# Designing a minibinder for a Tfx family DNA-binding protein

Target, from Archaeoglobaceae (possibly a single domain): MKVVDSLLTERQLEVYLRRLRGEKLEEIARDLGTTKSNISAIEKKAKRKIELAYNTVRLVEQLVDAQIVSIPPGIDLYEIPGIIYRKGDEMGIKIRYSGPELIKLLVERCGHKLRNREVTRQITVGIKENGEISLF

Starting binder, 66 residues: SELEEAERGIASVFADAYEAIREYAEEELAKTDDPEDRKEILRDFEALKRFNERAHRIALEKKRAR

Backbone model:
Amino acid sequence: MKVVDSLLTERQLEVYLRRLRGEKLEEIARDLGTTKSNISAIEKKAKRKIELAYNTVRLVEQLVDAQIVSIPPGIDLYEIPGIIYRKGDEMGIKIRYSGPELIKLLVERCGHKLRNREVTRQITVGIKENGEISLF
Amino acid sequence: SELEEAERGIASVFADAYEAIREYAEEELAKTDDPEDRKEILRDFEALKRFNERAHRIALEKKRAR
């Protein structure tokens, strides 16, 4: 994506912004010479693209301000808290979660990367200076 | 090294993000046989793919500067 380009087409951007300002679908459809159904479809596509783009920008923010620990495939789930705590000790940071809480978060957020107790795809851990953890 | 580990972690995150974008495009393509719809879906996919690649580059640049 170029700096001056948007992920949204001109029509998608127009519809999106008018909806944000409170204009009704029917009003926009009238003004643009199309159906309410077509305006709804345009809005839906714009919202999805924005959601995906926002999620991507959030990843950049979370990763840049954190110390990164890469957990390779093959690691046992119950070893991960020790790896995180060891990194926290190196940073002089108190991790805000107990071992059991970290296991719970790993299962909740990264369960698709686990089989039984084994990591099947790399898990990326971000450790922030305030002791908060991001899991990817 | 610490930097190499960070770069591997960052690369893994953006590979997962790319896979999510690709899966979304595949799901949308499965819903229609209309050539014009499919062309639009593929155009959106390319735009999101390039956006993801740029975000990856920015994350690496900012990490290396710190």

The binder's two helices lie against a hydrophobic stretch of target helix (Leu52 to Val64) and neighbouring strands, with charged residues around the rim. All structures and binding outcomes here are computed predictions, not laboratory measurements.

Each mutant is built on, and compared with, the baseline: the best design so far. Swaps always refer to the binder.

## E2K, A17F and A47Q

Q: Suppose these swaps were present. Would predicted binding be poorer?

A: Yes, poorer, so the baseline stays. In helix 1, Lys2 replaces a salt bridge to target Lys87 with likely repulsion, while Phe17 reaches target Leu52 and Thr56. Gln47, in helix 2, only brushes the target. No swap can be blamed individually.

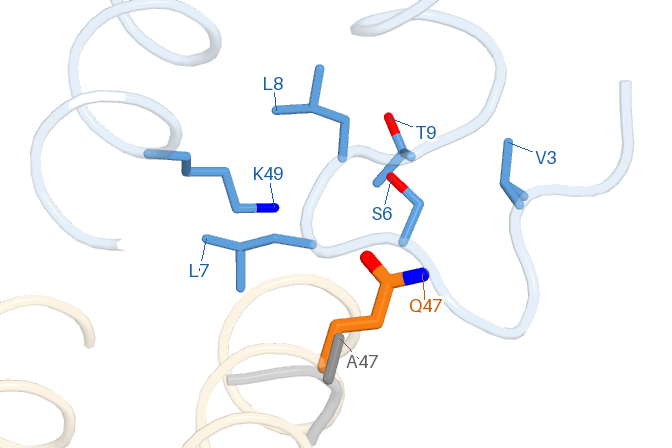
A47Q near target Ser6, Leu7, Thr9 and Lys49, with the old side chain gray, the new one orange and target residues blue. These views use one predicted model apiece and draw its polar contacts as dashes; the text goes by what most predictions agree on, which may be fewer bonds.

## A47S

Q: What is the predicted binding consequence of A47S?

A: None. Serine, like alanine, just grazes target Leu7, and the baseline stays.

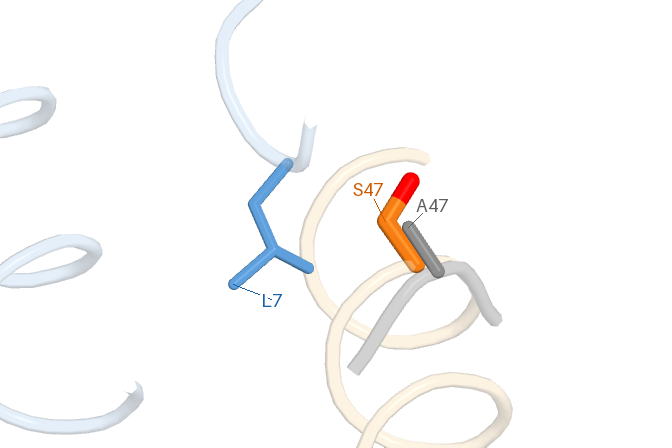
A47S beside target Leu7.

## A20P

Q: If you tried A20P, what binding outcome would you anticipate?

A: A predicted improvement, so Pro20 joins the baseline. Ala20, in helix 1, has no lasting contact; proline lightly touches target Leu52, and binder Glu19 gains a salt bridge to target Arg121. Proline often bends helices, so a shape adjustment may contribute.

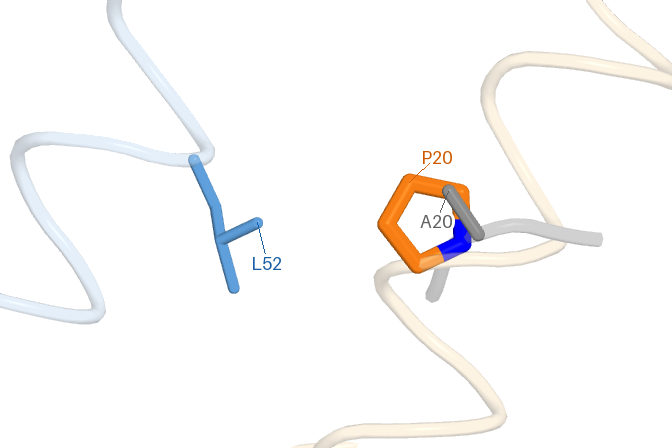
A20P beside target Leu52.

## E5D, D44E and F51M

Q: True or false: this mutant is predicted to outperform the baseline.

A: False, they tie, and the baseline stays. Shorter Asp5 keeps only part of its contact with target Ser70, and Met51 loses target Val57. Longer Glu44 adds target Gln12 and Lys45 to its salt bridge with Lys49. Gains and losses may cancel.

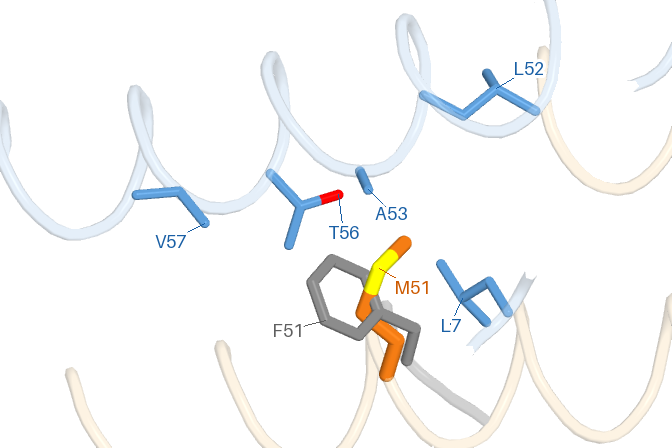
F51M among target Leu7, Ala53, Thr56 and Val57.

## R54V

Q: How should R54V rank against the baseline in predicted binding?

A: Far below, so Arg54 stays. Neither residue holds a steady target contact, and binder Phe51's loss of target Leu7 hardly explains so large a drop. Valine, a poor helix former, may unsettle helix 2.

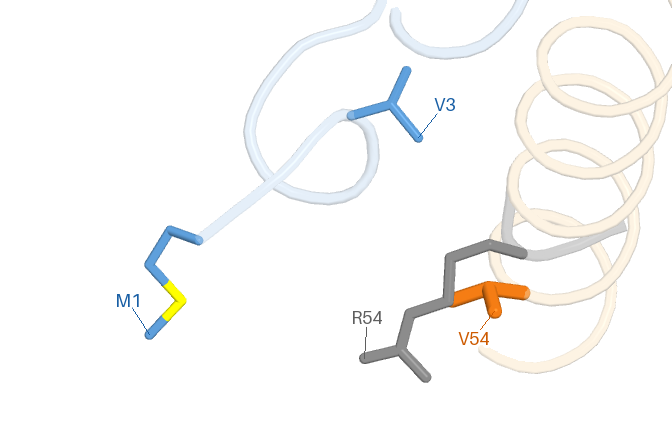
R54V with target Met1 and Val3.

## A6F, I10K and A17E

Q: Would this mutant be predicted to bind better or worse than the baseline?

A: Far worse, and it is dropped. It has no reliably modelled placement, so its contacts are unknown. In the baseline, Ala6, Ile10 and Ala17 face target Ile68, Leu63 and Leu59, respectively. Added bulk and charge plausibly suit this greasy surface poorly.

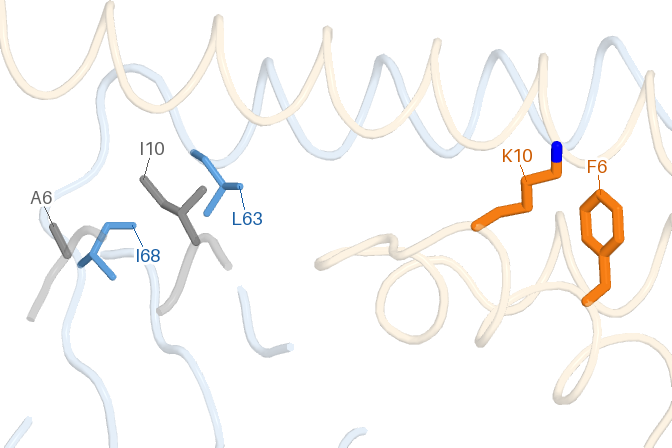
I10K and A6F near target Leu63 and Ile68, with the mutant overlaid on the baseline's pose.

## I10M, A47Q and K63W

Q: Suppose these swaps were present. Would predicted binding suffer?

A: No, it improves, and all three enter the baseline. Met10 keeps isoleucine's contact with target Leu63, and Gln47 skims target Ser6, Leu7 and Lys49. Near the end of helix 2, Trp63 covers target Val64 as well as Ile68, keeping lysine's backbone hydrogen bond to Ala66 but not to Leu63. Extra hydrophobic cover may help, though no swap is isolated.

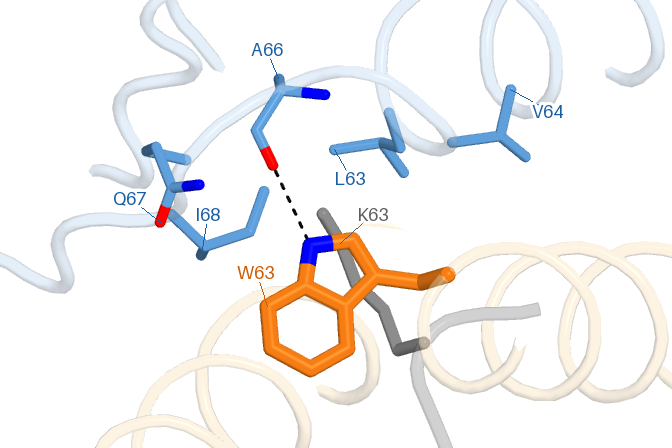
K63W beside target Val64, Ala66 and Ile68.

## A17W, E40Y and D44W

Q: What is the predicted effect of these swaps on binding?

A: Decline, and a large one; the baseline stays. Trp17 spreads over target Leu52, Asn55, Thr56 and Leu59, hydrogen-bonding to Thr56, and Tyr40 meets target Thr9. But Trp44 cannot keep aspartate's salt bridge to target Lys49, and binder Glu19 loses target Arg121. Added aromatic contact is no guarantee of a better fit.

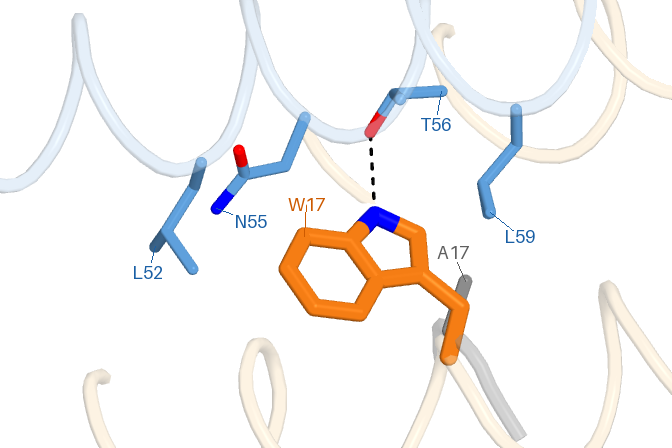
A17W against target Leu52, Asn55, Thr56 and Leu59.

## F14M

Q: What would you anticipate for binding if you tried F14M?

A: A predicted decline, so Phe14 stays. Its ring, in helix 1, spans target Leu59, Val60 and Leu63, whereas methionine holds only Val60. This patch seems to need the broader side chain.

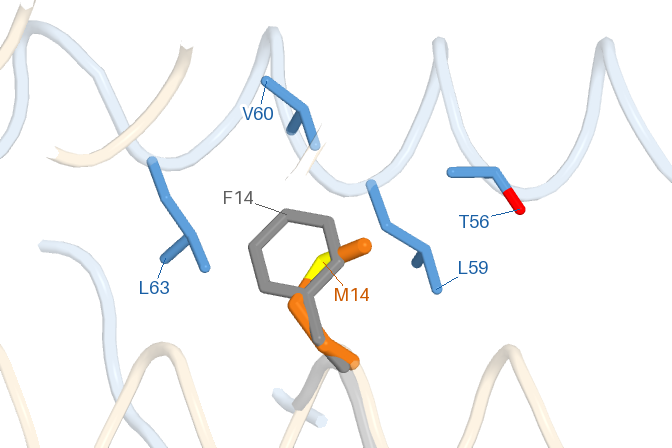
F14M with target Leu59, Val60 and Leu63.

## Q47S

Q: True or false: Q47S would beat the baseline in predicted binding.

A: False, they are level, and Gln47 stays. Serine gives up light touches on target Ser6 and Lys49 but still grazes Leu7. Glutamine therefore probably contributed little to the earlier gain.

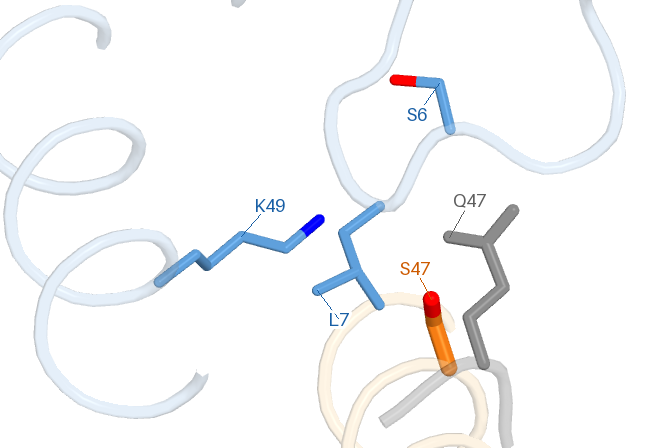
Q47S near target Ser6, Leu7 and Lys49.

## A59L

Q: Where should A59L rank against the baseline in predicted binding?

A: Below it, so Ala59 stays. Alanine, in helix 2, rests on target Val60; leucine meets target Leu63 and Val64 instead. Binder Met10 and Phe14 both lose target Leu63, and Phe14 also loses Val60, suggesting that leucine crowds them out.

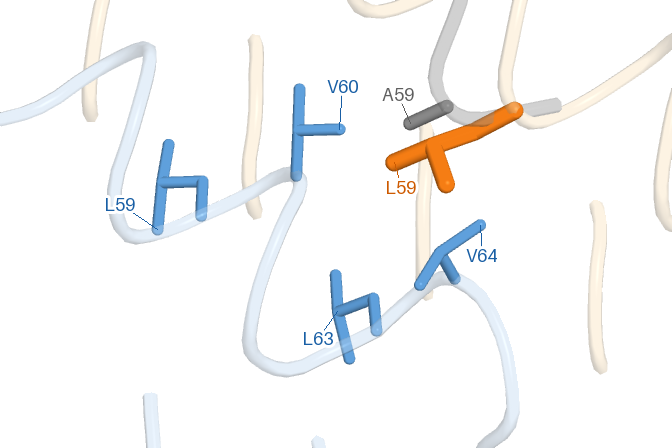
A59L among target Val60, Leu63 and Val64.

## P20I

Q: Is P20I expected to bind better or worse than the baseline?

A: Neither, and Pro20 stays. Proline now sits against target Leu52, while isoleucine only brushes Leu52 and Arg48, and binder Glu19 loses its salt bridge. Modest hydrophobic bulk, rather than proline's special geometry, may be what matters.

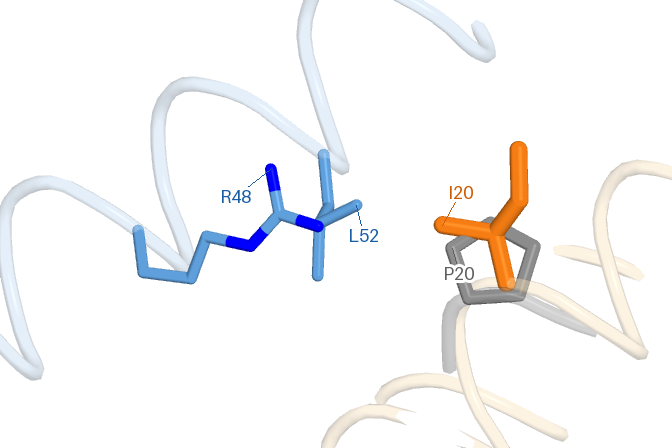
P20I near target Arg48 and Leu52.

## M10Y, Q47A and W63L

Q: Suppose these swaps were made. Would the modelled binding be poorer?

A: Yes, poorer, so none is kept. Tyr10 adds target Ile68 to its Leu63 contact, and Ala47 just grazes target Leu7. Leu63 of the binder loses tryptophan's hold on target Val64, Ala66 and Ile68. That loss is a plausible cause, though it is not tested alone.

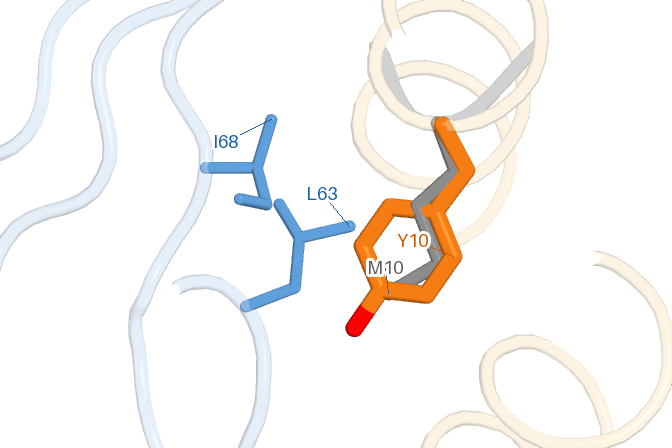
M10Y beside target Leu63 and Ile68.

## E19Q

Q: Which verdict describes the computed binding consequence of E19Q?

A: None, and Glu19 stays. Neutral glutamine loses the salt bridge to target Arg121, so that pairing appears dispensable and is unlikely to explain the gain from A20P.

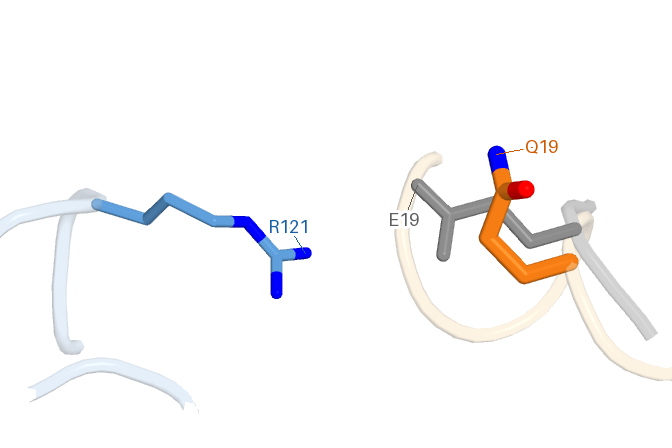
E19Q near target Arg121.

## A17N

Q: If you tried A17N, what would you expect for binding?

A: A predicted improvement, so Asn17 joins the baseline. Alanine scarcely reaches target Leu59; asparagine rests against it and hydrogen-bonds to target Thr56. Binder Phe51 also gains target Val3. A compact amide seems suited to this polar spot amid hydrophobic residues.

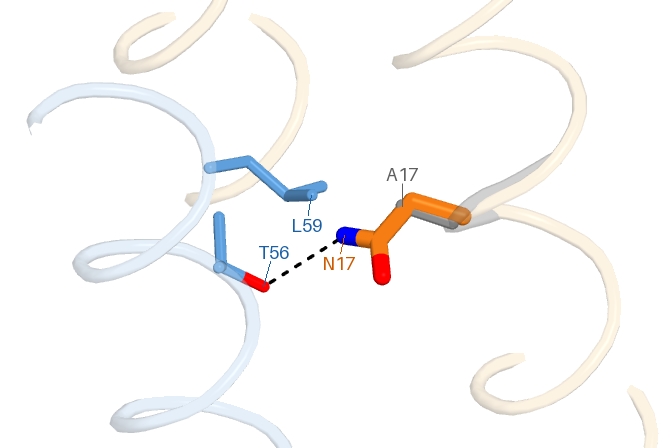
A17N with target Thr56 and Leu59.

## F14A, D16R and R66N

Q: True or false: this mutant is predicted to bind better than the baseline.

A: False, it falls far short and is dropped. Ala14 abandons target Leu59, Val60 and Leu63. Arg16 touches target Phe136 but forfeits aspartate's salt bridges to Lys113 and Arg121. Terminal Asn66 shifts its hydrogen bonding from target Ala66 to Val64 and Asp65. Binder Gly9 also loses its backbone bonds. F14M makes the missing ring a suspect, but the blame cannot be divided.

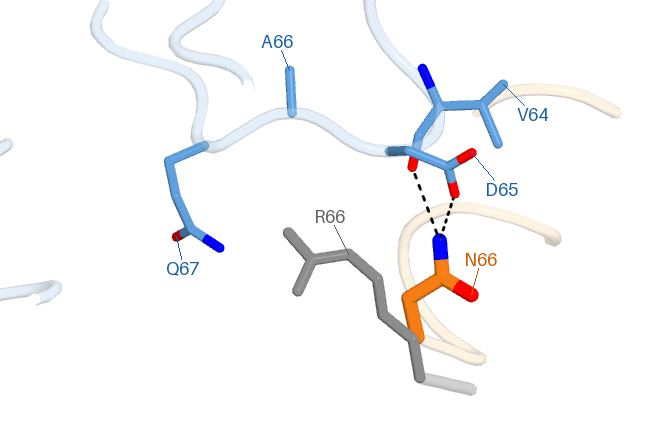
R66N near target Val64, Asp65 and Ala66.

## What this target wants

The best design carries I10M, A17N, A20P, A47Q and K63W. Its interface is confidently modelled, and its predicted binding is far better than the start's.

Final binder: SELEEAERGMASVFADNYEPIREYAEEELAKTDDPEDRKEILRDFEQLKRFNERAHRIALEKWRAR

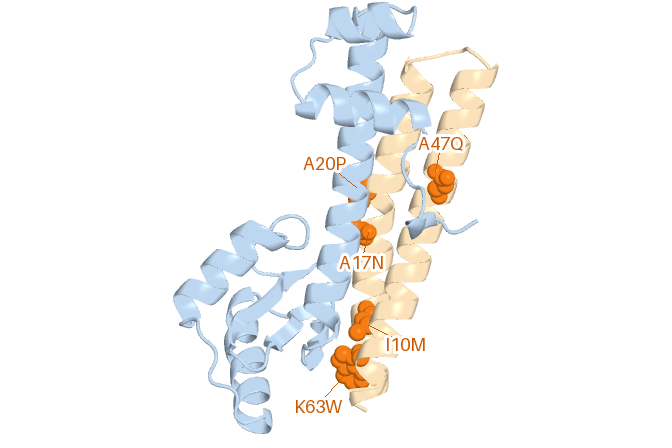
The final complex, with the target pale blue, the binder pale orange and side chains changed from the start as orange spheres.

The predictions favor a closely fitted hydrophobic core. Binder Met10, Val13 and Phe14 cover target Leu59, Val60 and Leu63, with a ring preferred at 14 and a small residue at 59. Binder Trp63 covers target Val64 and Ile68, while Tyr24, Leu48 and Phe51 extend the packing around target Leu52 and Thr56. Position 17 favors a compact hydrogen-bonding side chain, and position 20 accepts proline or isoleucine.

At the rim, the best model has binder Asp16 facing target Lys113 and Arg121, an acid at 44 facing target Lys49, and Glu5 and Gly9 bonding to target Ser70, though none is tested alone. Binder positions 19 and 47 tolerate the swaps tried singly.

The predictions argue against shrinking Phe14, enlarging Ala59 or replacing Arg54 with valine. Less certainly, because those swaps come in groups, they discourage charges on the hydrophobic face, bulky aromatics at 17 and reversed charges opposite the target's basic residues.